# Mutating a minibinder against an Eisenbergiella protein

The target is a DUF2479 domain-containing protein from Eisenbergiella.

Target sequence: MSKIRFANDIEMEVYGVTQSGDTLHIEVDTADVNSVISKFRDNSAATSVMRYYVGTDLLRGYAGYAKLAGIQFVPDVLRDINYAIVDPATASGFQETRVDTVTVTMQKTQEGIDAITAQLANHENEISVLKTDMGALEKTILGGE

Starting binder sequence: MSDPSQLSPAERARQLRALRRGERALERNYARLQREERRAARQGPDSDPAAAYRRRKSMEQIEEVLAQTREWIAELES

Modelled complex:
């Protein structure tokens, strides 16, 4: 199970997160577009840092991707094929699971970086940790790499 | 699957055809996943680690079911 943990420690289940330059694409298995928008739009306090987990493993941190740049709804996306169950009616020939998806595009901005800087100023006892967090968030955090 | 020793010649032929169709479908799906794996590798090893994990799990399931399917085919042809 994959998830994002926001800067305020709120968590959200996601299908996946991919990075392309200064943009993130966050895919969520839902038909509720407005619920997804509310978590990302104008919410830099939460979105200034997003930590991507697969299972219990922290795979990567993203800093400064705080501007909502796009959203896309795609119905009936293929999510799973159970190769133990034959179904001749499906394209794969096996049982398929299909879901509606919403993909959010977030963009890295100076405003997003400044929000992290403001958080540092508000947590005076955490200076050394947050300096490390900015460095660490630019790299993949995979256990024992 | 019914006991192979209890099948009429017509029943055996039907079962073999069904198993061969399943085998070909598994092979096509495995080949598709291999192509996706090669495409993902060109994009970089860390581009989408969750997709890579899910793809590996699917390929493992196909390998399992395909081995069983081939075992059943061999049994019916013996």
């Amino acid at each position: 199970m994959s998830k994002i943990r926001f800067a305020n420690d709120i968590e959200m289940e996601v299908y996946g997160v991919t990075q392309s330059g200064d943009t993130l694409h966050i895919e969520v298995d839902t038909a509720d577009v407005n619920s997804v928008i509310s978590k990302f739009r104008d919410n830099s306090a939460a979105t200034s840092v997003m930590r991507y987990y697969v299972g219990t493993d922290l795979l990567r941190g993203y800093a400064g991707y705080a501007k909502l740049a796009g959203i896309q709804f795609v119905p009936d996306v293929l999510r799973d094929i159970n190769y133990a169950i034959v179904d001749p009616a499906t394209a794969s020939g096996f049982q398929e699971t299909r879901v509606d998806t919403v993909t959010v595009t977030m963009q890295k901005t100076q405003e997003g970086i400044d929000a992290i800087t403001a958080q540092l100023a508000n947590h005076e006892n955490e200076i050394s940790v947050l300096k490390t967090d900015m460095g660490a968030l630019e790299k993949t955090i995979l256990g024992g790499e | 699957m019914s006991d192979p020793s209890q099948l009429s010649p017509a029943e055996r032929a039907r079962q073999l055809r069904a198993l061969r169709r399943g085998e070909r479908a598994l092979e096509r799906n495995y080949a598709r996943l291999q192509r996706e794996e090669r495409r993902a590798a060109r994009q970089g090893p860390d581009s989408d680690p969750a997709a890579a994990y899910r793809r590996r799990k699917s390929m493992e399931q196909i390998e399992e079911v395909l081995a069983q399917t081939r075992e059943w085919i061999a049994e019916l042809e013996s």

All structures and changes in binding described here are computed predictions, and none has been checked by measurement.

## Helix 2 and the loop before it

Q: Trial 1 is R54L/I62W. In binder helix 2, Arg54 lies against target Tyr15 and hydrogen-bonds to its backbone and side chain, while Ile62 rests on target Tyr83. Is the variant predicted to strengthen or weaken binding relative to the parent, the best design so far?

A: It is predicted to weaken it greatly, so the starting design remains the parent. No reliable bound structure emerges. Leucine cannot supply arginine's hydrogen bonds and tryptophan may be too bulky, so either could be responsible.

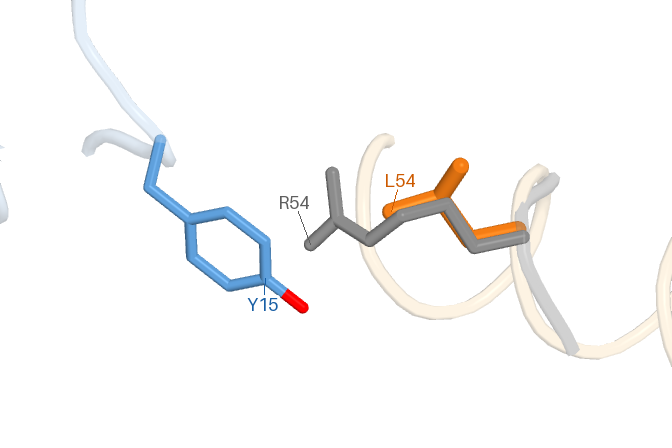
R54L beside target Tyr15, with the old side chain gray, the new one orange and the target blue. Only one of the repeated predictions is pictured each time, with dashes for its possible hydrogen bonds; some don't hold up in repeat predictions, and the text doesn't count them.

Q: Trial 2 is P45E/S58K. The binder's loop residue Pro45 has no lasting target contact, and its Ser58 only grazes target Tyr83. In which direction does the pair push predicted binding?

A: Sharply upward, and the variant becomes the parent. Lys58 forms a salt bridge with target Asp80, hydrogen-bonds to the Ile81 backbone and lies against Tyr83. The backbones of binder Glu45 and Ser47 hydrogen-bond to target Arg60, and binder Asp48 engages target Gly16 and Val17. Lysine probably reaches partners that serine cannot, though the better-seated loop may contribute too.

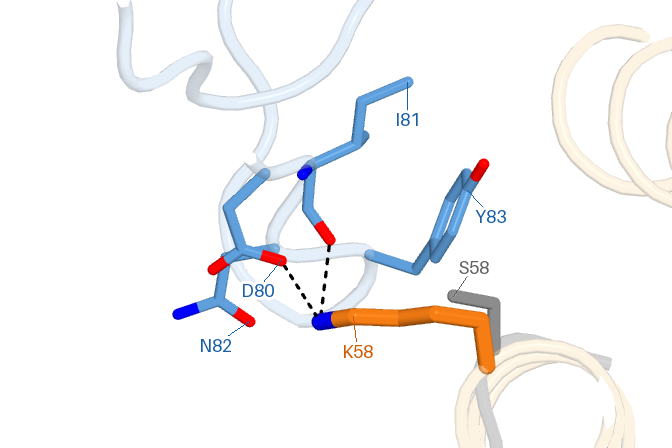
S58K with target Asp80, Ile81, Asn82 and Tyr83.

## The helices around target Tyr83 and Phe94

Q: Trial 3 is N29L/P49I/Q61H. Binder Asn29 and Gln61 both lean on target Tyr83. The first hydrogen-bonds to the target's Ser92 backbone, the second to its Asn82 and Tyr83 backbone. Pro49 nestles against target Tyr52, Leu59 and Arg60. Do these mutations help or hurt?

A: They hurt predicted binding badly and are dropped. The binder cannot be placed with confidence. Lost hydrogen bonds or the loss of proline's rigidity could explain this.

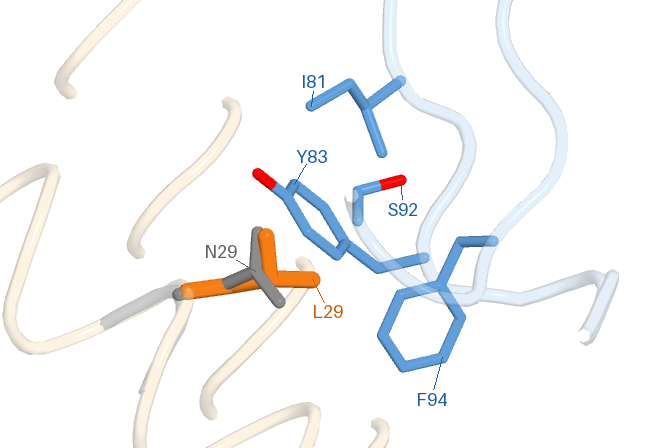
N29L among target Ile81, Tyr83, Ser92 and Phe94.

Q: Trial 4 is G22I/E60D. In binder helix 1, Gly22 just brushes target Phe94, while Glu60 in helix 2 has no stable contact. Would one expect the variant to bind less well than the parent?

A: No, better binding is expected, and both mutations carry forward. Ile22 reaches target Val86, whereas Asp60 still has no partner. Added hydrophobic packing is the plausible reason, although neither mutation is tested alone.

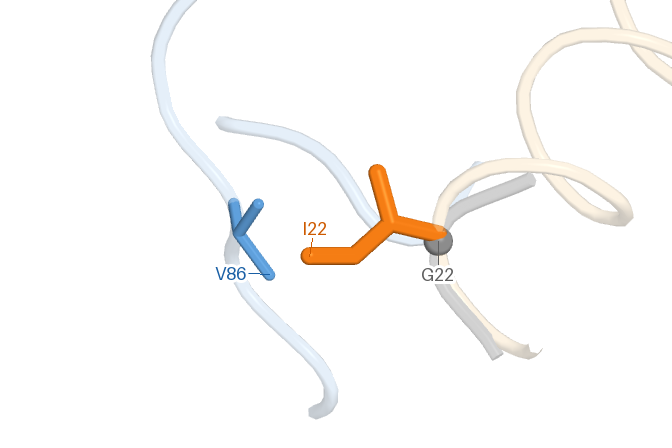
G22I next to target Val86.

Q: Trial 5 is N29D/K57R. In this parent, Asn29 rests on target Tyr83 and hydrogen-bonds to it and to the target's Ser92 backbone. Binder Lys57 makes no persistent contact. Does the pair do anything to predicted binding?

A: Not really, it is about neutral, and the parent stays. Asp29 keeps its contacts with target Tyr83 but loses the Ser92 bond, and binder Arg32 loses its hydrogen bond to Tyr83. Aspartate's similar shape probably preserves enough of the fit.

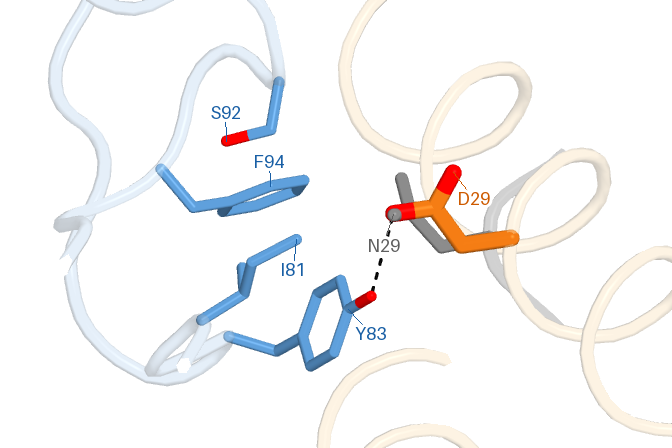
N29D with target Ile81, Tyr83, Ser92 and Phe94.

Q: Trial 6 is D46F/Q61S. Binder Asp46 hydrogen-bonds backbone to backbone with target Gln19, and Gln61 holds target Asn82 and Tyr83. What happens to binding?

A: It is predicted to fall steeply, and neither mutation is kept. The bound arrangement is uncertain. Serine may be too short to make glutamine's bonds, and phenylalanine may distort the loop.

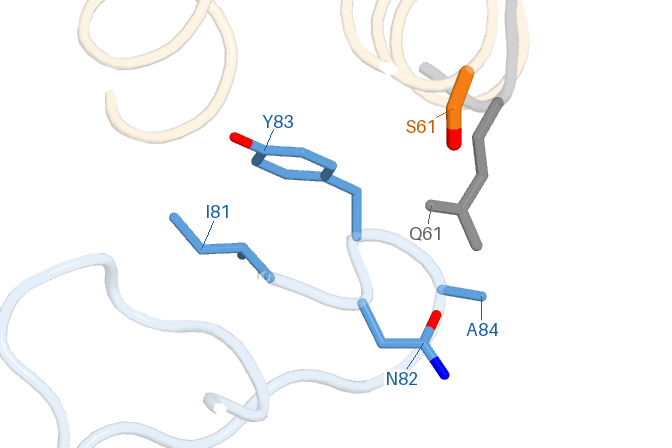
Q61S alongside target Ile81, Asn82, Tyr83 and Ala84.

Q: Trial 7 is A25N/L33F/K58L. Ala25 sits against target Phe94, Leu33 skims target Tyr83, and Lys58 engages target Asp80, Ile81 and Tyr83. Is the variant predicted to strengthen or weaken binding?

A: To weaken it greatly, so the parent stands. No dependable complex is modelled. Leucine cannot form the salt bridge, and polar asparagine may suit the phenylalanine ring poorly, but these effects cannot be separated from that of L33F.

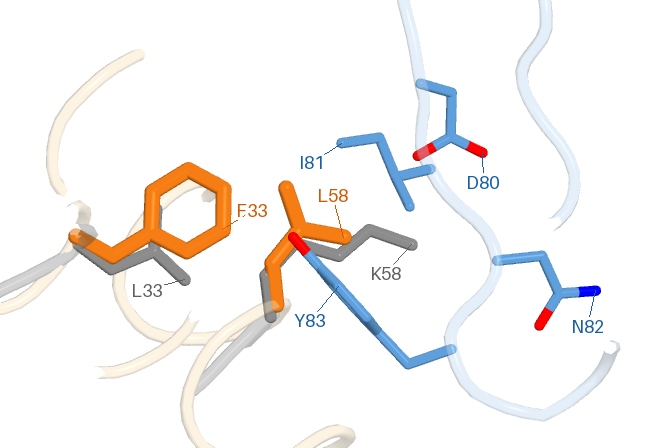
K58L and L33F with target Asp80, Ile81, Asn82 and Tyr83.

Q: Trial 8 is K58Q/Q61H. Lys58 supplies the salt bridge to target Asp80, and Gln61 hydrogen-bonds to target Asn82 and the Tyr83 backbone. In which direction does the pair push predicted binding?

A: Downward, and it is set aside. Both new residues still lie against target Tyr83, joined by binder Val65. However, Gln58 trades the salt bridge for a hydrogen bond and releases target Ile81, His61 makes neither of glutamine's bonds, and binder Asn29 loses its bond to Tyr83. Packing apparently cannot replace this polar network.

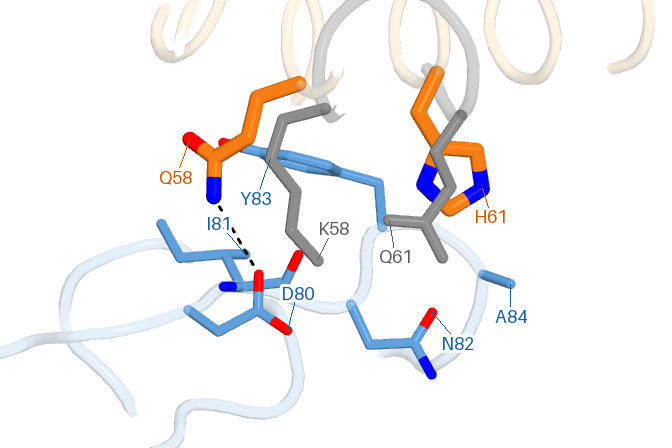
K58Q/Q61H along the target from Asp80 to Ala84.

Q: Trial 9 is A25I/N29D/K58P. Ala25 meets target Phe94, Asn29 meets target Tyr83 and Ser92, and Lys58 pairs with target Asp80. Do these mutations help or hurt?

A: They hurt predicted binding and are discarded. Ile25 and Asp29 stay on target Phe94 and Tyr83 respectively, but Pro58 hardly reaches the target. The binder shifts: its Lys57 takes over the salt bridge, while its loop loses bonds to target Arg60 and Gln19. Proline, which disrupts helices, is a reasonable suspect, though the larger Ile25 may also matter.

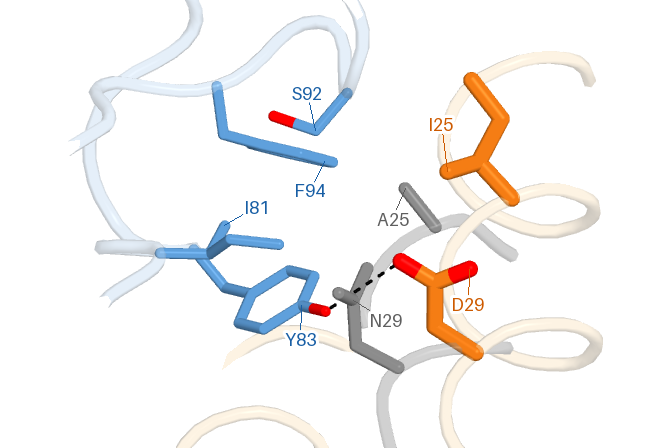
N29D and A25I near target Ile81, Tyr83, Ser92 and Phe94.

Q: Trial 10 is N29D/K57R/E71A. Asn29 bonds to target Tyr83 and Ser92, while binder Lys57 and Glu71 lack regular target partners. Would one expect weaker binding than the parent's?

A: No, comparable binding is expected, and the parent is retained. The contacts change as in trial 5, and Ala71 gains none, suggesting that position 71 matters little to the interface.

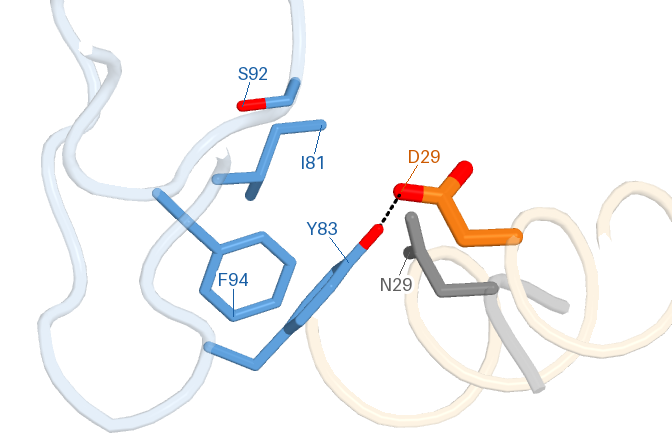
N29D facing target Ile81, Tyr83, Ser92 and Phe94.

## The loop and its flanking helices

Q: Trial 11 is L33I/E45Q/Y53R. Leu33 grazes target Tyr83, the Glu45 backbone bonds to target Arg60, and Tyr53, early in helix 2, rests on target Val54. Do these mutations do anything to predicted binding?

A: Yes, they strengthen it, and the variant becomes the parent. Arg53 forms a salt bridge with target Asp57, while Ile33 and Gln45 keep their predecessors' contacts. The new charge pair is the likeliest explanation, though this trial does not isolate it.

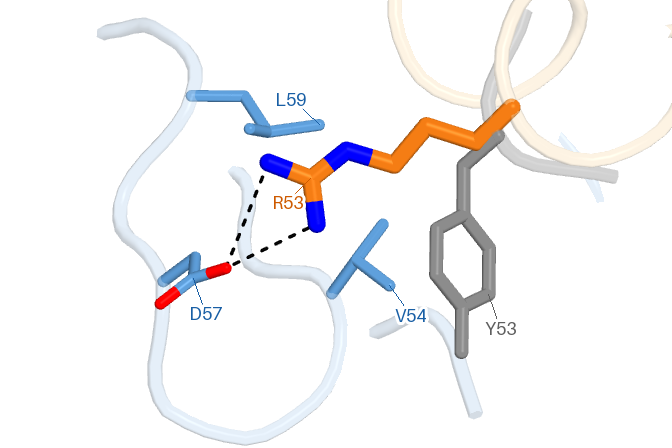
Y53R with target Val54, Asp57 and Leu59.

Q: Trial 12 is D46Y/D48P. In the binder's loop, Asp46 touches target Gln19 and bonds to its backbone. Asp48 fits against target Gly16, Val17 and Tyr52, hydrogen-bonding to Tyr52 and the Val17 backbone. What happens to binding?

A: It is predicted to drop sharply, so the parent stays. Neither new residue holds on to the target, and binder Gln45 and Ser47 lose their bonds to target Arg60. The spreading loss suggests that one or both aspartates help shape the loop.

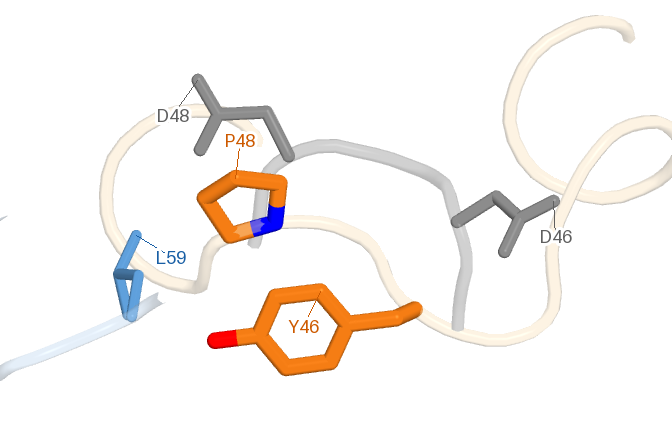
D46Y/D48P shown with target Leu59.

Q: Trial 13 is R54K/Q61K/V65K. Arg54 grips target Tyr15, Gln61 bonds to target Asn82 and Tyr83, and Val65 lightly touches target Tyr83 and Ala84. Is the variant predicted to strengthen or weaken binding?

A: To weaken it severely, and it is not kept. No trustworthy placement is found. Lysine retains arginine's charge but copies neither its hydrogen-bonding geometry nor glutamine's, which may be the problem.

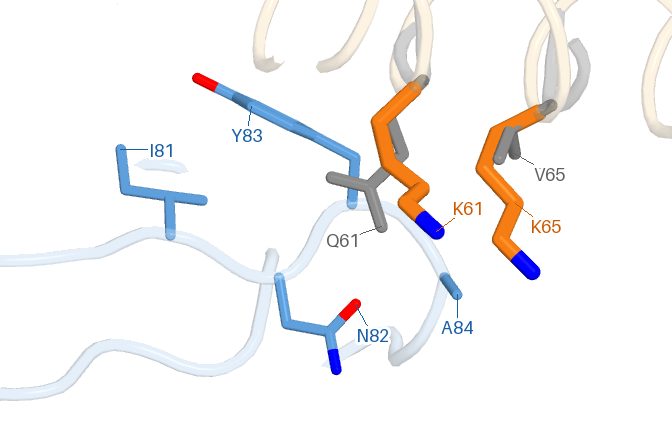
Q61K and V65K beside target Ile81, Asn82, Tyr83 and Ala84.

Q: Trial 14 is S47W/I62W. The Ser47 backbone bonds to target Arg60, and Ile62 lies on target Tyr83. In which direction does the pair push predicted binding?

A: Far downward, leaving the parent unchanged. The model gives no clear bound structure. Both variants containing I62W fare poorly, which suggests crowding at target Tyr83, but each carries another mutation.

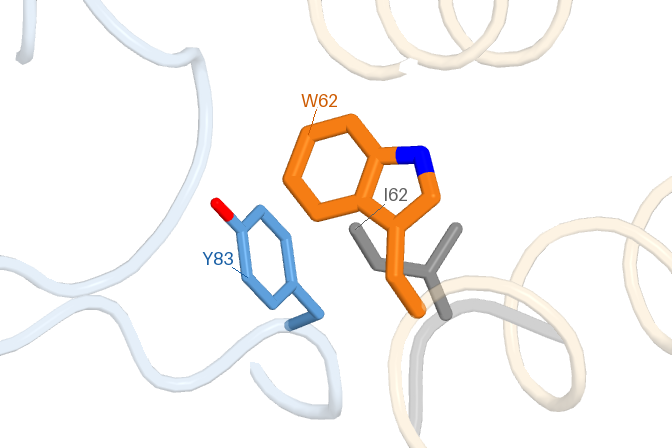
I62W next to target Tyr83.

Q: Trial 15 is I22L/D48N. Ile22 now touches target Val86 and Phe94, and Asp48 engages target Gly16, Val17 and Tyr52. Does the pair help or hurt?

A: It hurts predicted binding greatly and is dropped. Leu22 keeps only target Phe94, Asn48 has no lasting contact, and the loop loses bonds to target Gln19 and Arg60. Although both mutations are conservative, the loop may need aspartate's carboxylate, and isoleucine's branching may matter too.

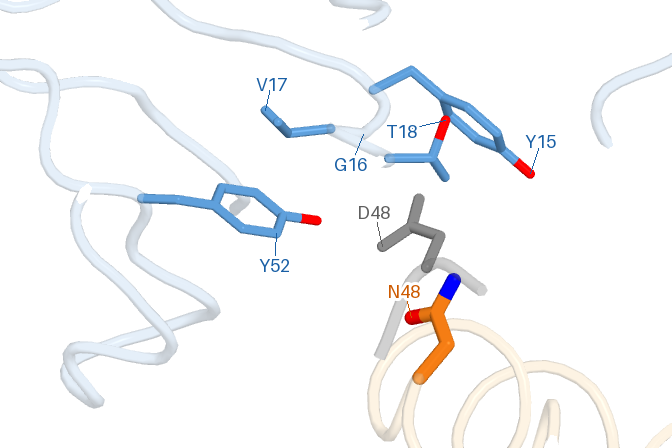
D48N with target Tyr15, Gly16, Val17, Thr18 and Tyr52.

Q: Trial 16 is A25P/R32Y/V65Y. Ala25 touches target Phe94, Arg32 hydrogen-bonds to target Tyr83, and Val65 skims target Tyr83 and Ala84. Would one expect weaker binding than the parent's?

A: Yes, much weaker binding is expected, and the parent stands. Pro25 keeps its contact and Tyr65 settles against target Tyr83 and Ala84, but Tyr32 disengages. Binder Ile22 leaves target Val86, and binder Gln61 loses its bond to Asn82 and its packing against Tyr83. The ring at 65 may displace Gln61, or proline may bend helix 1.

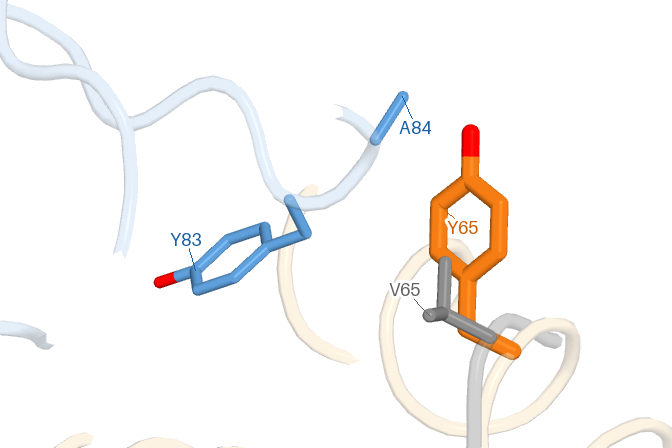
V65Y beside target Tyr83 and Ala84.

## The whole interface

The best design comes from trial 11. It carries G22I/L33I/P45Q/Y53R/S58K/E60D, has a confidently modelled interface and is predicted to bind far better than the start.

Final binder sequence: MSDPSQLSPAERARQLRALRRIERALERNYARIQREERRAARQGQDSDPAAARRRRKKMDQIEEVLAQTREWIAELES

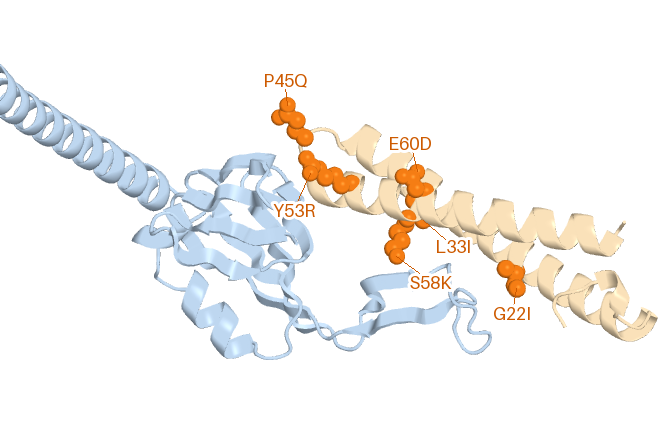
The final complex, with the target pale blue, the binder pale orange and side chains that differ from the start as orange spheres.

The predictions favor a binder that covers target Tyr83, Val86 and Phe94 with aliphatic side chains, here Ile22, Ala25, Leu26 and Ile62. They also favor long polar side chains: Lys58 for target Asp80, Arg53 for target Asp57, Arg54 for target Tyr15, and Gln61 for target Asn82 and Tyr83. Binder position 29 accepts asparagine or aspartate. The loop does best with Asp46 and Asp48, followed by Pro49, and with its backbone bonded to target Gln19 and Arg60.

Because the mutations come in groups, individual warnings are tentative. Still, the predictions argue against replacing binder Asp48, Arg54, Lys58 or Gln61, adding prolines within the helices, or placing bulky aromatics at 46, 47 or 62.